Improving a minibinder against an FeS cluster biogenesis protein

The target was an FeS cluster biogenesis domain-containing protein from Bacillaceae, and the sequence used may represent just one domain of it. The binding site consisted mostly of strands and loops, and combined a hydrophobic stretch with several charged side chains.

Target sequence: MKLRITEEAKQQLEQIQDPERPLIRLFYDTEGCGCGVNGLPTIRLEKEERPTDRKVENEDYSVIIDDQQATFFKKDMKLDFMRGTFRLSSPDGILNPIIPIKDVKEGATV

Starting minibinder, 78 residues long: GYRFKYELSEDNFEWLYEQLGRNFNIRFDGLRFRVRLVRENGSPYIVFIPLDPEDDEEAAREEAEEILELLIDVAEDR

Backbone model:
Amino acid sequence: MKLRITEEAKQQLEQIQDPERPLIRLFYDTEGCGCGVNGLPTIRLEKEERPTDRKVENEDYSVIIDDQQATFFKKDMKLDFMRGTFRLSSPDGILNPIIPIKDVKEGATV
Amino acid sequence: GYRFKYELSEDNFEWLYEQLGRNFNIRFDGLRFRVRLVRENGSPYIVFIPLDPEDDEEAAREEAEEILELLIDVAEDR
């Protein structure tokens, strides 16, 4: 499992960098209706790994994902930044077209 | 609850459908939406369905419209 982070996304991540949350977590947000499983792949900055996490390859950043959530992501992924928001994609399609900077900085909200 | 429906161009509808599928979720500015790509009488629409209770329909509409502009930018930036 590999995440490529484009130069534009790296520049933005450095602007929101938090020494207390040095990890990038990929996670699948499942808040929604009960009519089906349509989660929201996204990212956030995080303080520490958990025993259930696995590593996601990236040369510049420590990237993690919960082992049970990995099935909702792809083997090869790209994190890009354009028009003020992040985009998470794969060769098979877009996983999340719009990830606001605020969501990456603040993590999960109510 | 509320839902907000907007017409898309054929090109943007087909590309978004191919990349994101018929149903997907978006979280923007603290609000969550289920987004649906639907055809009605052959015409292509995108529908935003708020997933969080809101007292202010107009605020939710403004967020849906901002998301729409960003999705169109994603489609046209291909």

The hydrophobic part of the target's site was formed by I94, P97, I98 and P100. The target also offered the acidic D29, E31 and D103, the basic R83 and R87, and the backbone of a loop around N38. All structures were computed, and whether a change helped or hurt binding was a prediction that no experiment checked.

In the starting model, the binder's first helix placed W15, Q19 and L20 against target I94, with L20 also reaching P97. On its second strand, I26 and F28 covered target P97, I98 and P100, while N25 and R27 made polar contacts. Its second helix contributed L70, L71, D73 and V74. Each round applied substitutions to the running best, which at first was this starting design.

1. R32->N + V74->W was expected to be a weaker binder than the starting design. Binder R32, on the third strand, had only grazed target E31 and G32, while V74 on the second helix had rested against target R87. The variant could not be placed reliably on the target, so there were no new contacts to examine. Tryptophan may have been too bulky for a position that had held valine, but the two substitutions were not separated, and neither was kept.

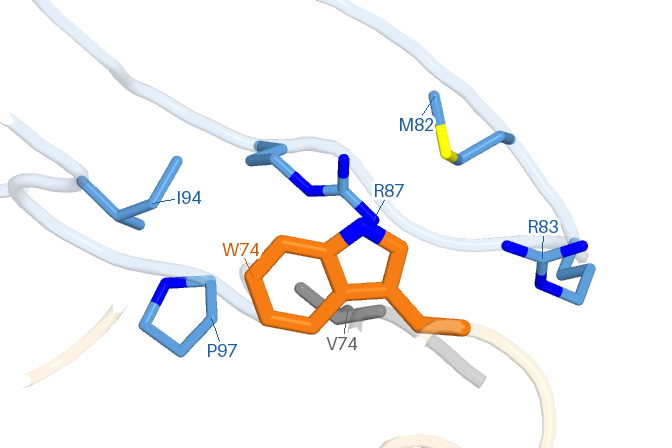
Binder V74->W near target R83, R87, I94 and P97, with the old side chain in gray, the new one in orange and target residues in blue. Each close-up shows one of several predicted models, with close polar atoms joined by dashes; the discussion ignores those that don't recur across predictions.

2. N23->F + R27->M gave a large predicted loss and was discarded. Both positions lay on the binder's second strand, where N23 had made no consistent contact and R27 had formed salt bridges with target D29 and D103. Methionine is long and flexible like arginine but has no charge to pair with those acids. Losing the bridges was therefore a plausible cause, although the variant had no dependable binding geometry in which to check this.

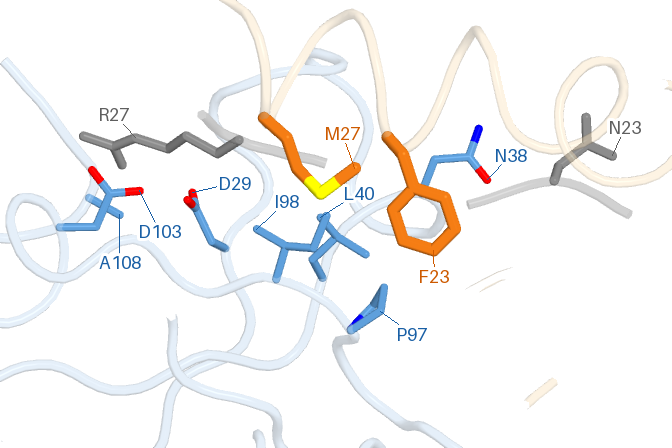
Binder R27->M and N23->F, shown with target D29, N38, L40 and D103.

3. D73->A + V74->I was expected to enhance affinity and became the running best. On the binder's second helix, A73 stayed against target R83 but gave up the salt bridge that D73 had made there. I74 kept the contact with target R87 and also reached P97. Isoleucine is branched like valine and one carbon larger, so it may have fitted the edge of the hydrophobic patch more fully. Neither substitution was tried alone, and both were carried forward.

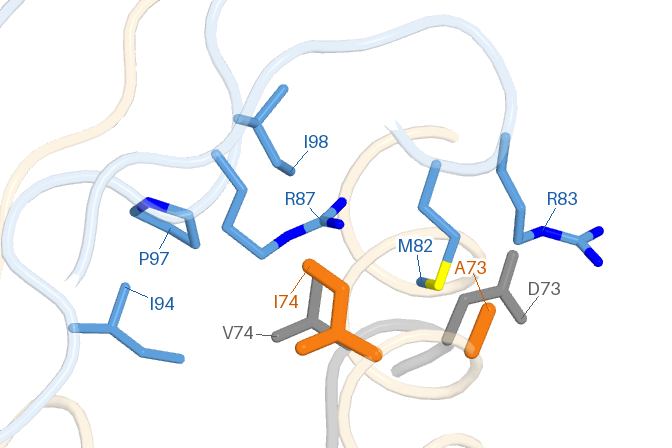
Binder V74->I and D73->A, shown with target R83, R87, P97 and I98.

4. For L70->Q + L71->V, the predicted effect was negative, and the running best stood. Both binder leucines had lain against target I98, and L71 had also covered P97. Q70 retained its contact with I98 and added a hydrogen bond to target T85, but the shorter V71 lost P97 and scarcely reached I98. The new hydrogen bond apparently did not make up for thinner hydrophobic coverage.

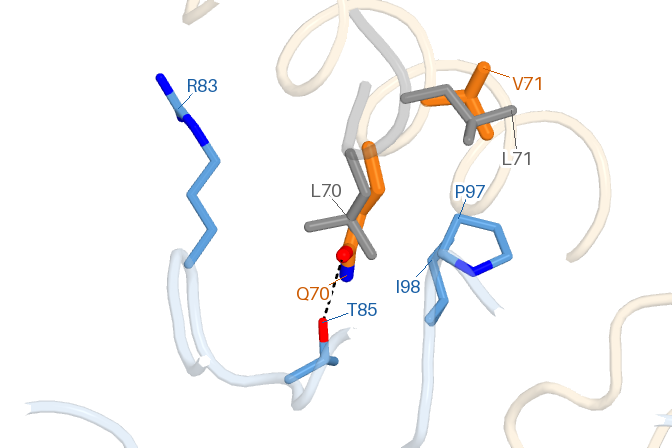
Binder L70->Q and L71->V beside target R83, T85, P97 and I98.

5. L70->H + I74->L was far inferior by the score and was dropped. Binder H70 still met target I98, and L74 met target R87 and P97 just as I74 had, so the contacts did not explain the loss. One possibility was that a polar histidine ring made a poorer partner than leucine for the purely hydrocarbon side chain of I98. This round alone could not distinguish that from an effect of the altered branching at position 74.

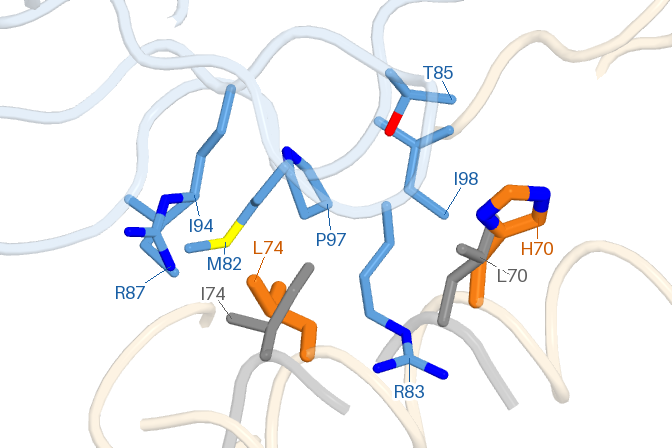
Binder I74->L and L70->H with target T85, R87, P97 and I98.

6. N25->A + A73->Y left predicted binding essentially unchanged and was not adopted. On the binder's second strand, A25 lost the hydrogen bond from N25 to the backbone of target N38 and only brushed L40. On the second helix, Y73 stayed against target R83 and added M82. Either both changes mattered little, or the wider reach of the tyrosine offset the missing hydrogen bond.

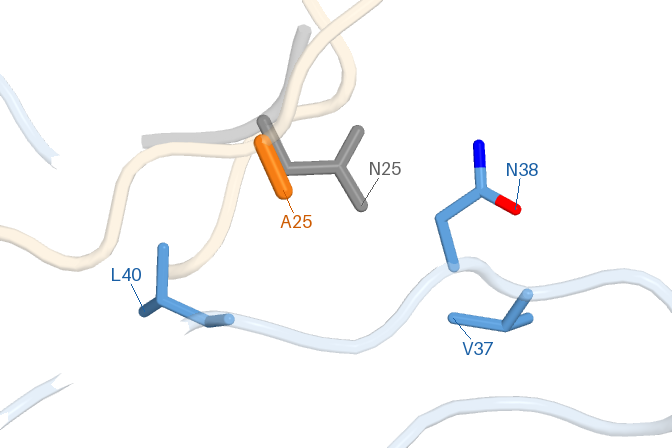
Binder N25->A next to target V37, N38 and L40.

7. W15->H + L20->A was expected to reduce affinity sharply and was rejected. From the binder's first helix, W15 had pressed against target I94, and L20 against both I94 and P97. No trustworthy complex emerged for the variant. Histidine is smaller and more polar than tryptophan, and alanine lacks most of the leucine side chain, so together they probably stripped away much of the nonpolar cover over I94. The share due to each remained unknown.

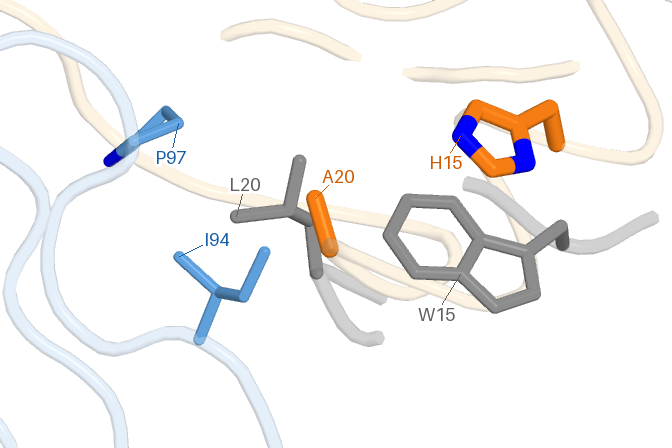
Binder L20->A and W15->H with target I94 and P97.

8. The predicted effect of N25->P + I74->L was about neutral, so the running best remained. Binder P25 traded the hydrogen bond to the target's N38 backbone for nonpolar contact with L40, and L74 preserved the contacts with target R87 and P97. That hydrogen bond had now been removed twice without a clear net cost. Leucine also appeared tolerable at position 74, which pointed to L70->H as the likelier source of the loss in round 5.

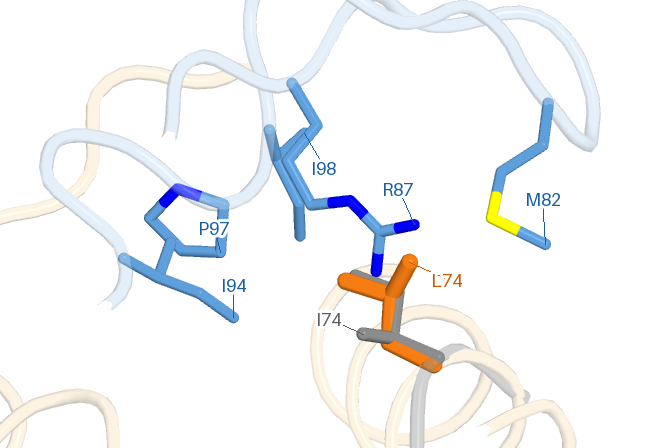
Binder I74->L among target M82, R87, I94, P97 and I98.

9. Q19->W + R32->H produced a predicted loss and was set aside. On the binder's first helix, W19 kept the backbone-to-backbone hydrogen bond and the packing with target I94, and spread onto D92 and G93. Binder R32, which in the running best lay against target G32 and hydrogen-bonded to its backbone, became a histidine that only skimmed E31 and G32. Binder R27 gained a hydrogen bond to the backbone of target E31. The added contacts brought no net benefit, perhaps because the long, positive R32 better suited this acidic region.

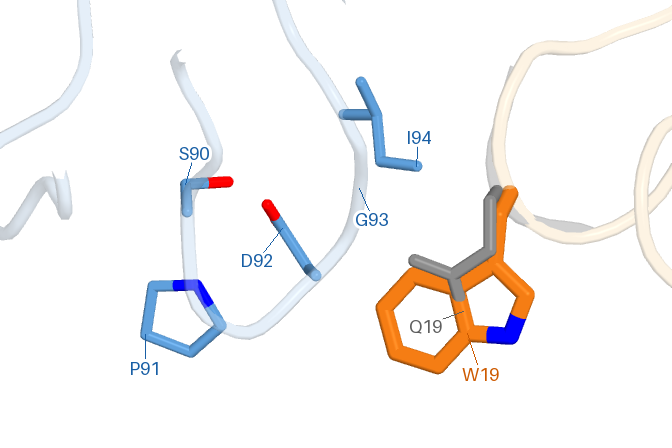
Binder Q19->W alongside target D92, G93 and I94.

10. With R27->M + L71->F, the design was expected to be a much weaker binder, and it was not kept. In the running best, binder R27 had formed salt bridges with target D29 and E31 and touched A108, while L71 had sat on target P97 and I98. The variant's position on the target was too uncertain to interpret. Both designs containing R27->M had now fared very poorly, suggesting that the positive charge mattered, although a rigid phenylalanine could also have crowded position 71.

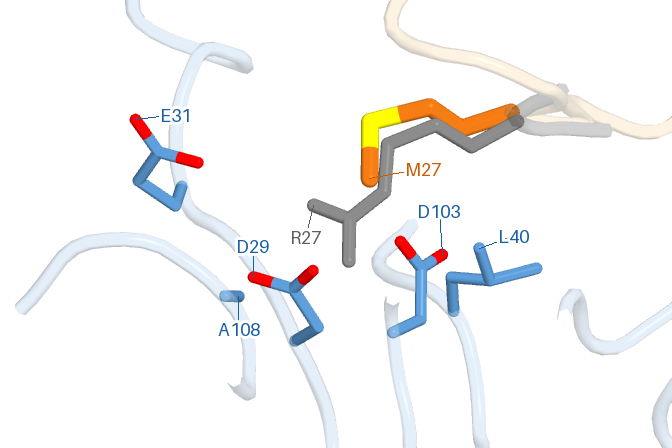
Binder R27->M, with the variant overlaid on the earlier design's pose, near target D29, E31, D103 and A108.

11. N25->P + I74->A had a strongly negative predicted effect and was discarded. Binder P25 lost the hydrogen bond to target N38 and made only glancing contact with N38, G39 and L40. A74 formed a backbone hydrogen bond to target R87 but no longer packed against R87 or P97, and binder I26 shifted from target P97 to I98. Because the same proline had been tolerated alongside L74 in round 8, the comparison implicated alanine, which was probably too small to fill position 74.

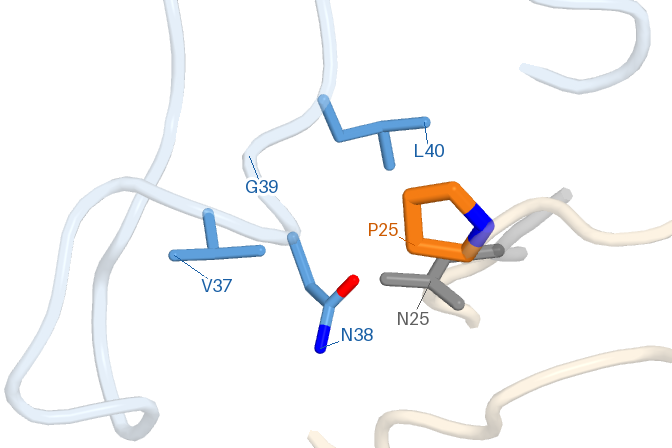
Binder N25->P beside target V37, N38, G39 and L40.

12. I49->E + L70->E was inferior to the running best by the score and went no further. Position 49, on the binder's fourth strand, had no persistent target contact before or after. Binder E70 remained against target I98 and gained both packing and a salt bridge with R83. Placing a carboxylate beside a hydrophobic residue may have cost more in lost hydration than the bridge returned. An effect of E49 on the binder's own fold could not be excluded.

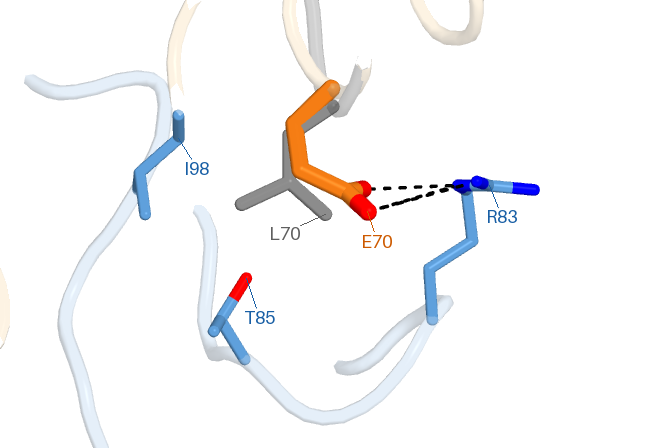
Binder L70->E with target R83, T85 and I98.

13. Q19->D + I74->F brought a large predicted loss, leaving the running best in place. Binder D19 lost the backbone hydrogen bond with target I94 and hardly touched that residue. F74 added target M82 and I98 to the existing contacts with R87 and P97, while binder I26 again moved from target P97 to I98. The loosened hold on I94 may have been responsible, or the aromatic ring may have disturbed the fit of its neighbors even as it touched more of the target.

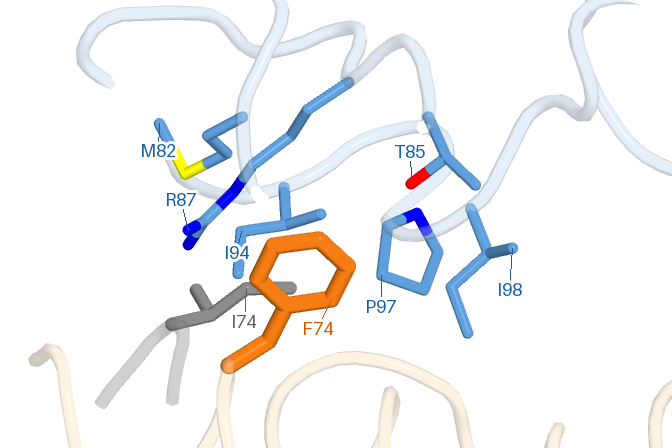
Binder I74->F among target M82, R87, P97 and I98.

14. Q19->R + R34->A was expected to reduce affinity and was not retained. Binder R19 preserved both the backbone hydrogen bond and the packing with target I94. On the third strand, R34 had made only marginal contact with target N38, and A34 made none that lasted. These small differences offered no clear explanation for the result.

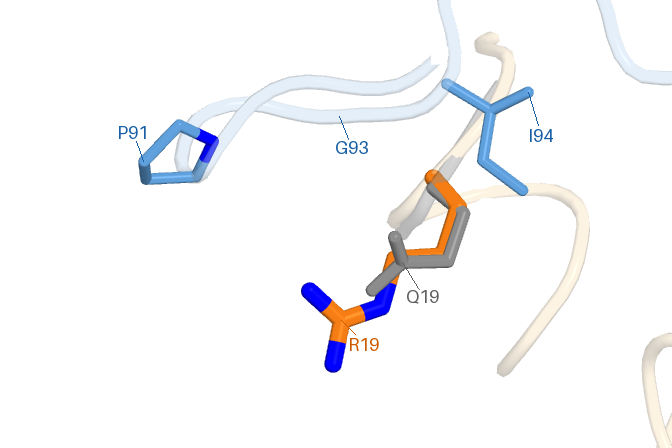
Binder Q19->R near target P91, G93 and I94.

15. D52->N + L71->M yielded a predicted gain and became the new running best. Binder position 52 lay in a loop and had no steady contact with the target in either form. M71 covered target P97 and I98 as leucine had, and elsewhere binder R32 gained a salt bridge with target D29. Flexible, unbranched methionine may have molded itself better to the patch, or removing a negative charge may have helped indirectly. The two substitutions were carried forward together, with the credit unresolved.

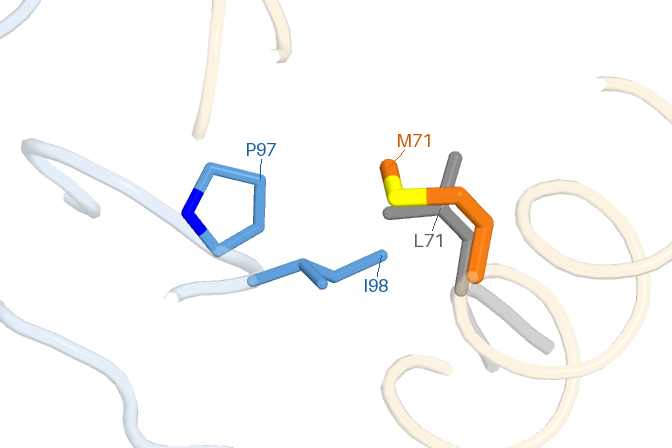
Binder L71->M beside target P97 and I98.

16. I26->S + I74->D was far inferior by the score to the new running best and was rejected. Binder I26 had rested on target P97, and I74 in this model had lain against P97 and I98. The variant had no reliably modelled binding mode. Replacing both isoleucines, one with a small polar residue and the other with a charged one, probably broke up the hydrophobic enclosure around P97.

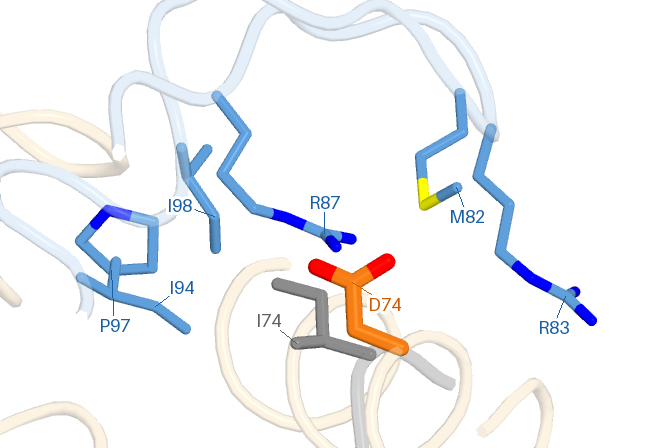
Binder I74->D, with the variant overlaid on the earlier design's pose, near target R83, R87, P97 and I98.

The best design overall came from round 15 and carried D52->N + L71->M + D73->A + V74->I. It was expected to be a much stronger binder than the starting design, and its interface was predicted with confidence. In that model, target R83 formed a salt bridge with binder D77, in place of its original one with D73.

Final sequence: GYRFKYELSEDNFEWLYEQLGRNFNIRFDGLRFRVRLVRENGSPYIVFIPLNPEDDEEAAREEAEEILELMIAIAEDR

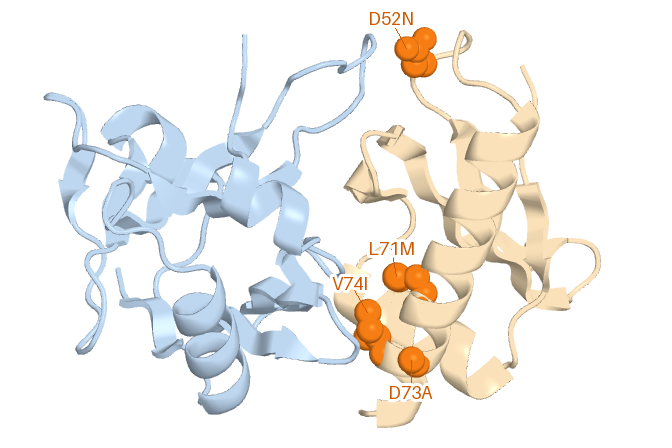
The whole final complex, with the target in pale blue, the binder in pale orange and the side chains that differ from the start as orange spheres.

Taken together, the predictions favored a binder that covered target I94, P97, I98 and P100 with well-fitted nonpolar side chains. Binder W15, L20, I26, F28, L70, M71 and I74 supplied that surface, although F28 was never varied. Position 74 did best with a medium-sized aliphatic residue, isoleucine or apparently leucine, whereas designs with alanine, aspartate or an aromatic ring there all lost ground. The favored combination had leucine at 70 and methionine at 71. Around this core, the predictions supported keeping the positive R27 and R32 facing the target's acidic residues, and Q19 against target I94. Positions 25 and 73 seemed more permissive.

Because every round paired two substitutions, these preferences remained inferences. The changes to avoid, as far as the predictions showed, were shrinking the hydrophobic core residues, making them polar or charged, and neutralizing R27. Designs that gained a hydrogen bond or salt bridge at the expense of that core were still expected to bind more weakly, while both predicted gains included a modest exchange of one nonpolar side chain for another beside target P97.